# Tuning a minibinder against a Flavobacteriales DUF4286 protein

The target is a DUF4286 family protein from Flavobacteriales, possibly a single domain of it. The binding site centers on a set of beta strands, with helices and loops at its margins.

Target sequence: MFIYNVTINVEDSIHEKWKKWMIEIHIPEVLETGCFLESRFSQVIVKEESGTTYSIQYLYNDKEDFKVYEQLYAEELRNKTEDLFGGKYVAFRTTLDIIDIKNKKSL

Starting minibinder, 74 residues: NKANKNVIIKGIDVNMSEDDLEEVVDFILDKVDDGVSEDDLIKAVKKLAKKKGFSKRQTKLVKLIARYIFRLFN

Predicted starting complex, target first:
């Protein structure tokens, strides 16, 4: 299983509108593609020079699911973000291969 | 090493030319290997961005990448 991670810094001027749009519209649209199993939307807790940094992680089963996303959906969904918020955020993307998951044993 | 640099560059998807991304990542990795602080890394990256003629948005992006890479190794 794999994670598609988006790291994004948003300017203060768009922060509230962008966060609401992410939760209510964009993340649901990404999940509606059927390419991902779940999402996690987190603020990155770091010293910031400006803006606020977030991580959006999308879990997927195999590389074919991500290939479908990239080929059919990714550009359109990224263009929607740019159309609404262009010039007021910066983002980069990484993919992670989940090597191991450990759980704390129940007491 | 060069193989680790290529994996990092290939693993980052960003709206920037591949040549510019490679130069930025090489610079960041050299500074991390030198053991600079995160604040000194960001200062150095801002100076590189100015030298390269990066836009304000591109400079913010490369600073974001620099913090990410720094934290991977520290």
């Amino acid at each position: 299983m794999f994670i598609y991670n988006v790291t994004i810094n948003v300017e203060d001027s768009i922060h509230e509108k962008w966060k609401k749009w992410m939760i209510e519209i964009h993340i649901p649209e990404v999940l509606e593609t059927g390419c991902f199993l779940e999402s996690r939307f987190s603020q990155v807790i770091v010293k910031e020079e400006s803006g606020t940094t977030y991580s959006i992680q999308y879990l997927y089963n195999d590389k074919e699911d991500f290939k479908v996303y990239e080929q059919l959906y990714a550009e359109e969904l990224r263009n929607k973000t740019e159309d609404l918020f262009g010039g007021k955020y910066v983002a980069f993307r990484t993919t992670l291969d989940i090597i191991d998951i450990k759980n704390k044993k129940s007491l | 090493n060069k193989a680790n640099k290529n994996v990092i560059i290939k693993g980052i998807d960003v709206n920037m030319s591949e040549d510019d991304l490679e130069e930025v990542v090489d610079f960041i990795l050299d500074k991390v290997d030198d053991g600079v602080s995160e604040d000194d890394l960001i200062k150095a990256v801002k100076k590189l961005a100015k030298k390269k003629g990066f836009s304000k948005r591109q400079t913010k992006l490369v600073k974001l990448i620099a913090r990410y890479i720094f934290r991977l190794f520290n």

All structures and outcomes here are model predictions, and none has been checked by experiment.

At the start, the binder's third helix lies across target V90 and F92, and a binder loop runs beside target R93. Each mutant is compared with the template, the best design up to that point. Substitutions are always in the binder.

## The loop beside the target strand

K10L replaces a loop lysine that has no stable contact with the target. Predicted affinity is higher, and this mutant becomes the template. L10 rests against target F66, R93, T94 and T95. Binder positions 10 and 11 gain backbone hydrogen bonds to target R93, and position 13 gains one to target A91. Trading a positive charge near an arginine for a nonpolar group probably helps the loop settle along the strand.

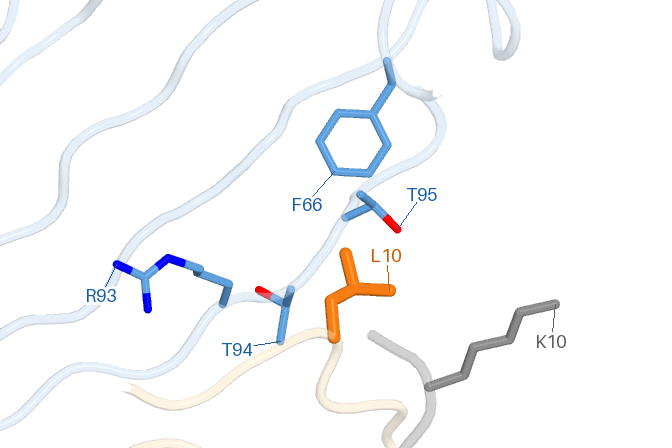
K10L near target F66, R93, T94 and T95, with the old binder overlaid on the new pose (old side chain gray, new orange, target blue). Dashes in these pictures mark polar contacts in a single prediction; the text goes by what most predictions agree on, which may be fewer bonds.

The next mutant combines G11Y, D13S and D40N. G11 bonds to the backbone of target R93, D13 forms a salt bridge with R93 and lies against target Y89 and A91, and D40 on helix 2 makes no contact. The modelled interaction gets much weaker. Y11 keeps its backbone bond, but S13 only grazes R93, and binder L10 loses its own backbone bond. The loop seems to loosen, though no single substitution can be blamed.

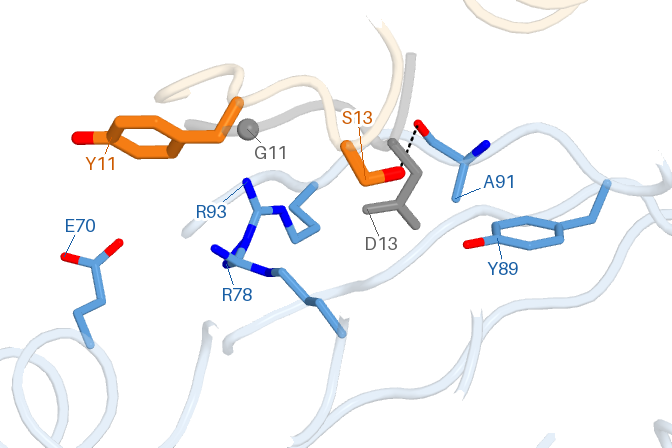
G11Y and D13S with target E70, R78, Y89, A91 and R93.

I8T and R67H change two marginal residues: loop I8 brushes target R93 and T94, and R67 on helix 3 brushes target E49. Predicted affinity is about the same, so the template stays. T8 remains peripheral, H67 has no lasting contact, and binder Y68 gains a hydrogen bond to target T94.

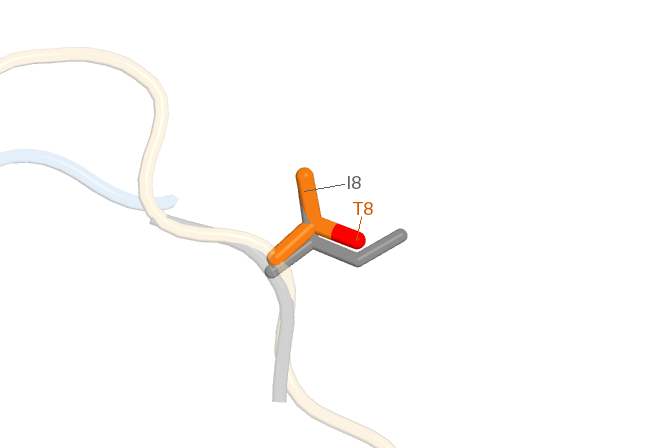
I8T, with no target residue near enough to be drawn.

## Helix 3 and the loop around target Y89

R57M removes a helix 3 arginine that pairs with target E82, touches G87 and hydrogen bonds to the backbone of Y89. The mutant is a poorer predicted binder. M57 keeps only the G87 contact. Methionine cannot replace either polar interaction, which likely explains the cost.

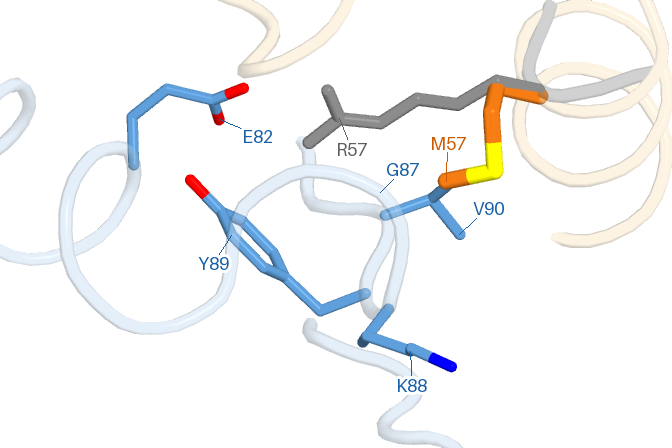
R57M with target E82, G87 and Y89.

Now R57M is paired with D13S, which removes the aspartate that bridges to target R93. The calculation strongly favors the pair, and both enter the template. M57 again touches only G87. S13 nestles against target Y89, V90 and A91, keeping the backbone bond to A91 and adding a side-chain hydrogen bond to that same backbone.

Since R57M alone was disfavored, the serine makes the difference here. Its short hydroxyl seems well suited to the strand edge, although it did not take up this position alongside G11Y and D40N.

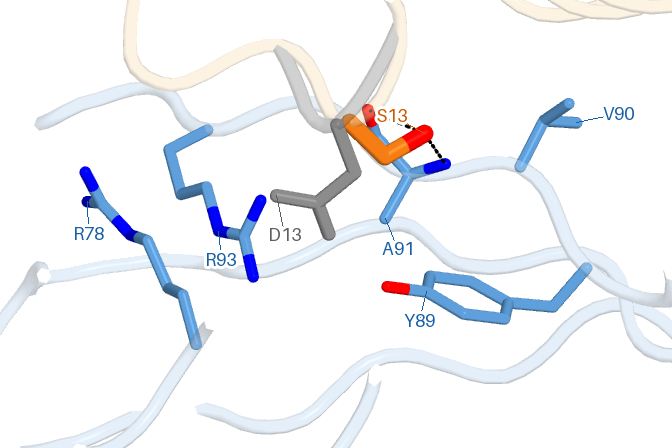
D13S with target Y89, V90, A91 and R93.

## The loop near target R93 and E70

I8T is tried alone, again replacing an isoleucine that only skims target R93 and T94. It underperforms badly in silico. T8 makes no stable contact and the pose shifts: binder I9 leaves target F92, and the backbone bond to R93 passes from binder L10 to S13. The loop appears to slip along the strand, though the faint contacts of position 8 do not explain why.

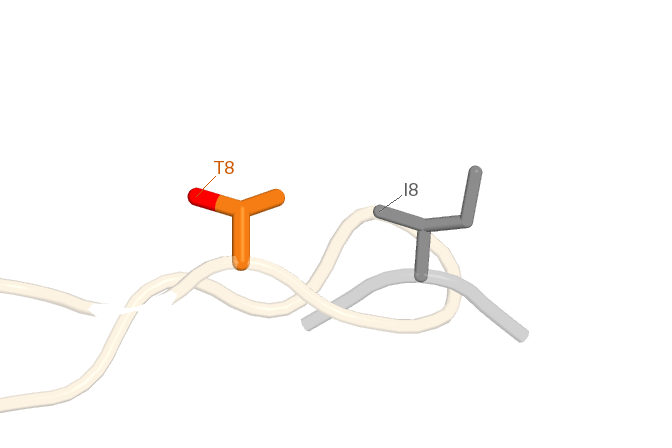
I8T with the old binder overlaid on the new pose and no target residue close enough to show.

G11Y, I12P and D39K come together. G11 offers a backbone hydrogen bond to target R93, I12 lightly touches target A91, F92 and R93, and D39 on helix 2 has no contact. The modelled interaction gets stronger, and all three are carried forward. Y11 retains the R93 bond, lies against target E70 and R78, and hydrogen bonds to E70. P12 stays marginal and K39 touches nothing on the target. The tyrosine may add surface and the proline may stiffen the loop, but their effects are not separated.

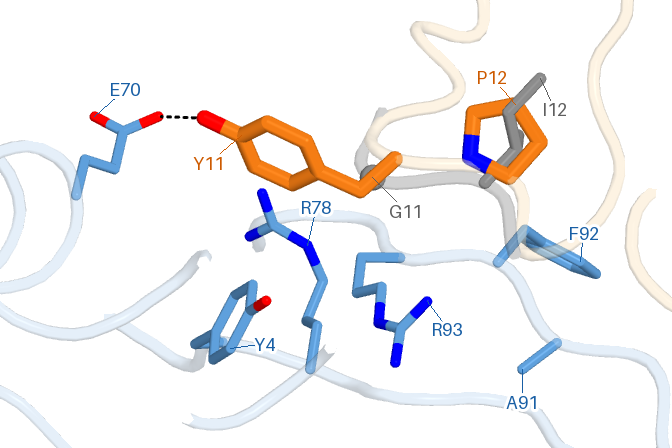
G11Y and I12P with target E70, R78, A91, F92 and R93.

## The hydrophobic patch and its borders

L10V, L64M and I65L each swap one nonpolar residue for another. L10 packs against target R93 and bonds to its backbone. On helix 3, L64 covers target T7, I8, N9, V90 and F92, and I65 also meets F92. Predicted affinity is far lower. M64 and L65 keep the same partners, but V10 loses the backbone bond, and binder K60 loses its salt bridge to target E11. Beta-branched valine may fit the loop poorly, though the helix changes could also contribute.

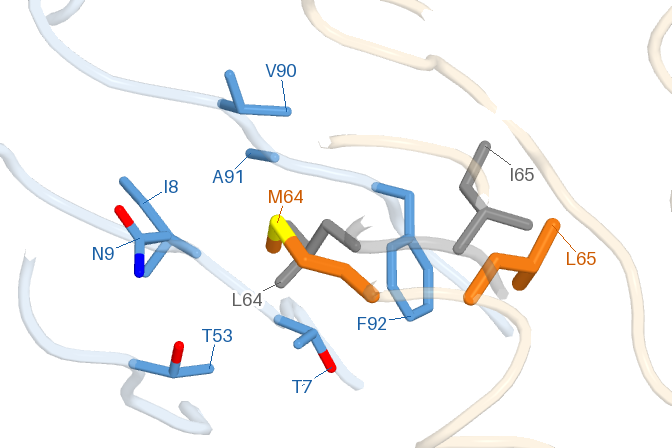
L64M and I65L with target T7, I8, N9, V90 and F92.

Y11A, K63M and Y68W span the loop and helix 3. Y11 reaches target E70 and R78, K63 pairs with target E49, and Y68 packs against target F92 and T94 while hydrogen bonding to T94. This mutant is strongly disfavored by the calculation. A11 keeps only its backbone bond to R93, M63 loses the salt bridge, and W68 packs without the hydrogen bond. The combined loss of polar contacts is a plausible cause.

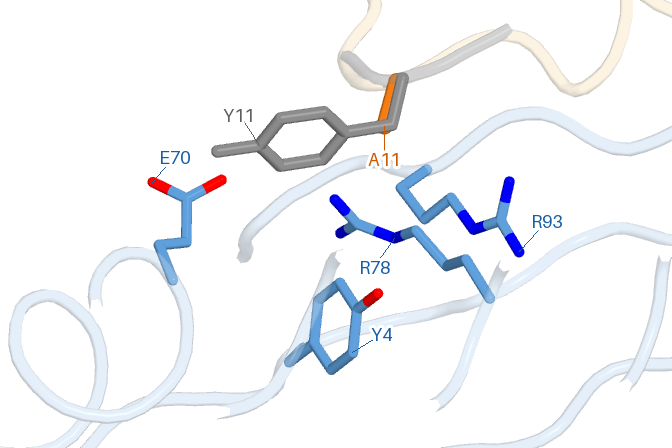
Y11A with target E70, R78 and R93.

N4G, I8T, N15K and E18D lie at or beyond the interface rim, and only I8 even grazes the target, at R93 and T94. The mutant is a better predicted binder and becomes the template. T8 is just as peripheral, the other three remain out of contact, and binder K46 loses a salt bridge to target E49. The contacts do not explain the gain. Given its earlier results, I8T seems to depend on the surrounding sequence.

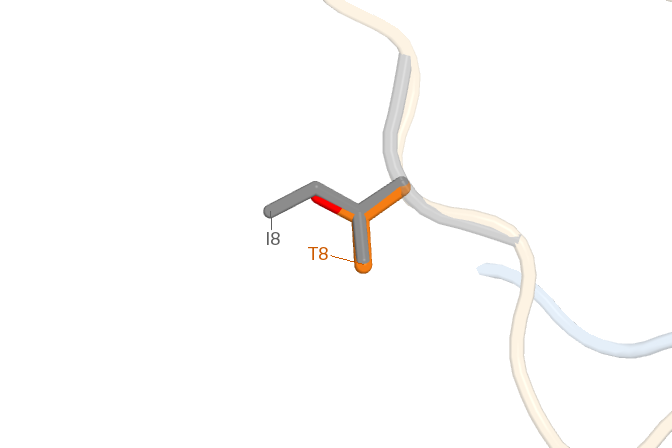
I8T, shown without target residues because none lies close enough.

Next come K46R, K63H, L64N and I65K. K46 on helix 2 skims target E49 and K63 pairs with it, while L64 and I65 cover target F92. The modelled interaction gets much weaker, and the model cannot place the binder with confidence. Putting an amide and a charge against a hydrophobic patch is a likely cause, although four residues change at once.

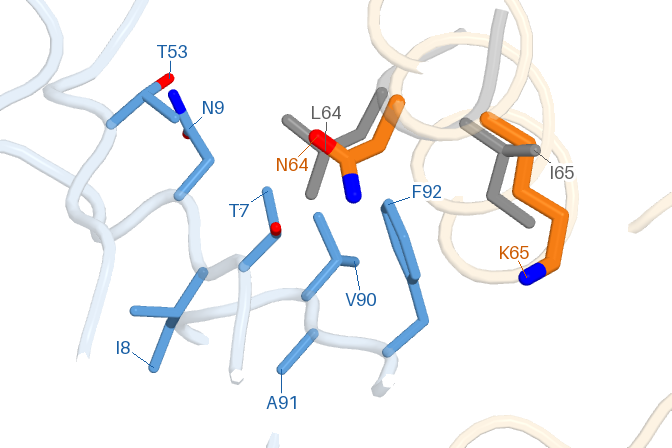
L64N and I65K near target T7, N9, V90 and F92, with the mutant overlaid on the template's pose.

## Side chains along the loop

I9V, Y11N and V14E alter residues that respectively pack against target F92, reach target E70 and R78, and brush target V90. The result is a much poorer predicted binder. V9 still meets F92, N11 has no stable contact, and E14 just reaches target Y89. A smaller group on F92 or a new charge near nonpolar surface could unsettle the loop.

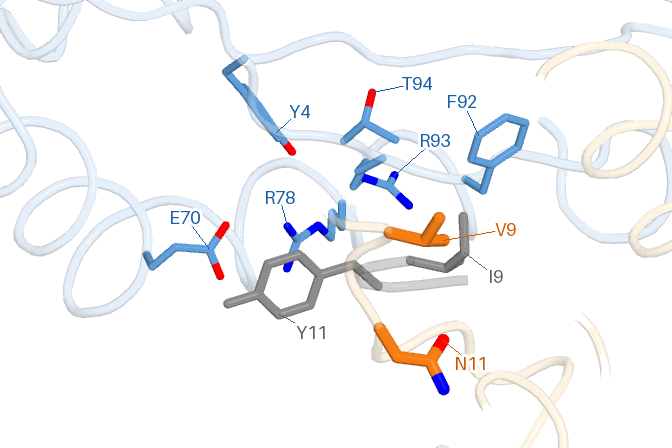
I9V and Y11N with target E70, R78, F92 and R93.

Y11N alone tests the tyrosine's contacts with target E70 and R78. Predicted affinity hardly changes, and the template keeps Y11. N11 loses E70 but still touches R78 and bonds to R93 through its backbone. The ring and its E70 bond therefore look dispensable, and the previous drop probably involves I9V or V14E.

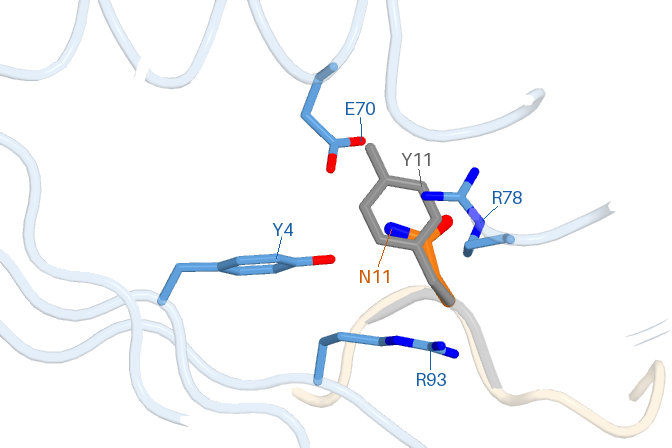
Y11N with target E70, R78 and R93.

L10Q and S13M replace the residues that bond to the backbone of target R93 and A91. Predicted affinity falls sharply, and no reliable binding pose emerges. Glutamine makes position 10 polar, while methionine adds bulk and removes the hydroxyl at 13. Either might disrupt pairing with the strand.

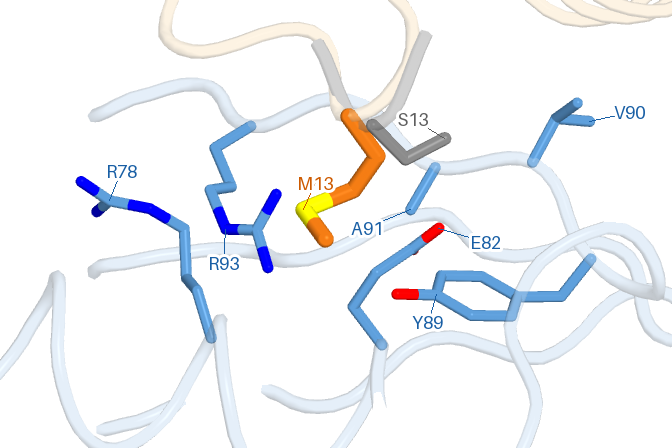
S13M with target Y89, V90, A91 and R93.

## Where the loop and helix 3 flank target V90

S13Y, L64I and R67I change the serine bonded to target A91, the leucine spanning target T7 to N9, V90 and F92, and an arginine that now pairs with target E49. The calculation heavily disfavors this set. Y13 reaches target R78 and R93 but loses the A91 hydrogen bonds. I64 no longer touches target I8 or N9, and I67 trades the salt bridge for contact with target V46. New contacts form near target T95 and L96, but apparently do not make up for these losses.

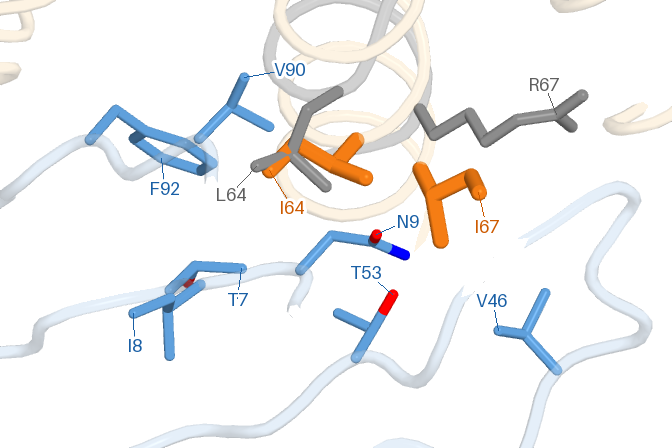
L64I and R67I with target T7, I8, N9, V46, V90 and F92.

S13V and L64N revisit the serine at target A91 and the leucine over target V90 and F92. The mutant underperforms by a wide margin in silico. V13 keeps its packing and backbone bond but has no hydroxyl to offer A91. N64 retains only V90. Both losses are plausible causes, and neither is isolated.

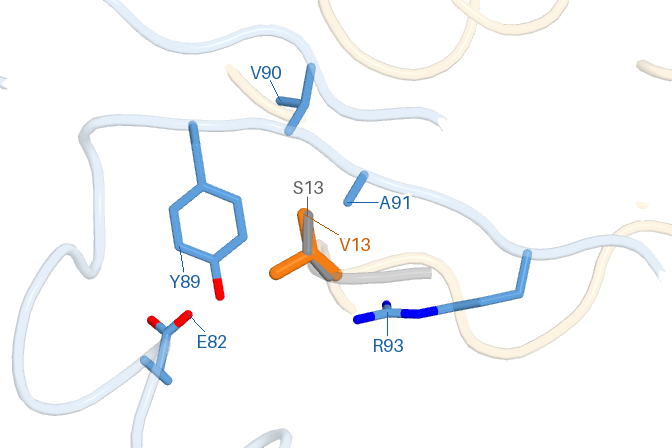
S13V with target Y89, V90 and A91.

L61I reshapes a helix 3 leucine that rests on target V90 and F92. The calculation shows no clear preference, so L61 stays. I61 keeps V90 but loses F92, suggesting that this particular F92 contact matters little.

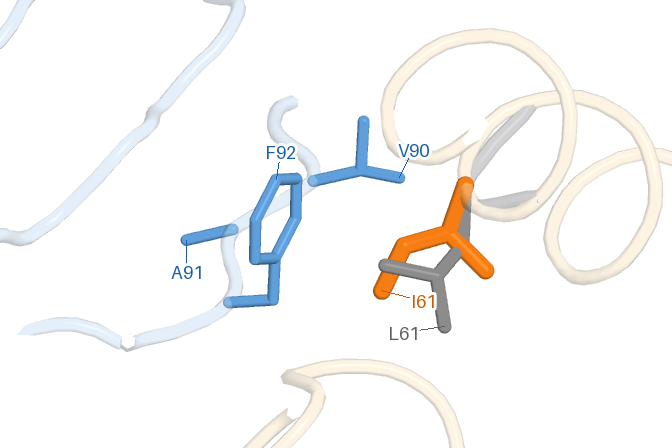
L61I with target V90, A91 and F92.

## The overall best design

The best design is the template established by N4G, I8T, N15K and E18D. It also carries K10L, G11Y, I12P, D13S, D39K and R57M. Its predicted affinity is far higher than that of the start, and its interface is modelled with confidence.

Final sequence: NKAGKNVTILYPSVKMSDDDLEEVVDFILDKVDDGVSEKDLIKAVKKLAKKKGFSKMQTKLVKLIARYIFRLFN

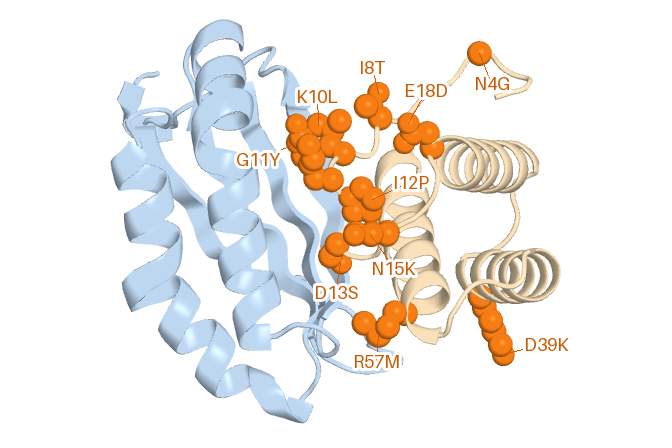
The final complex, with the target pale blue, the binder pale orange and side chains that differ from the start as orange spheres.

## What this target wants from a binder

The predictions favor a loop that pairs with the target strand at A91 and R93. Leucine is preferred to lysine at binder position 10, and a small serine at 13 can hydrogen bond to the target backbone. These two have the most direct support. Position 11 accepts tyrosine or asparagine.

The calculations also favor keeping target V90 and F92 under nonpolar side chains: binder I9, L61, L64, I65 and Y68. L64 has the broadest reach, and position 61 tolerates isoleucine. Around this patch, the best design keeps positive charges, with binder K60 facing target E11, and binder K63 and R67 facing target E49. M57 is carried along with S13 and is not favored by itself.

The changes to avoid, as far as combined substitutions can show, are polar residues at 64 and 65, bulky or nonpolar residues at 13, and valine or glutamine at 10. Peripheral loop positions such as 8 need rechecking in each new sequence, because one substitution there can shift the whole modelled pose.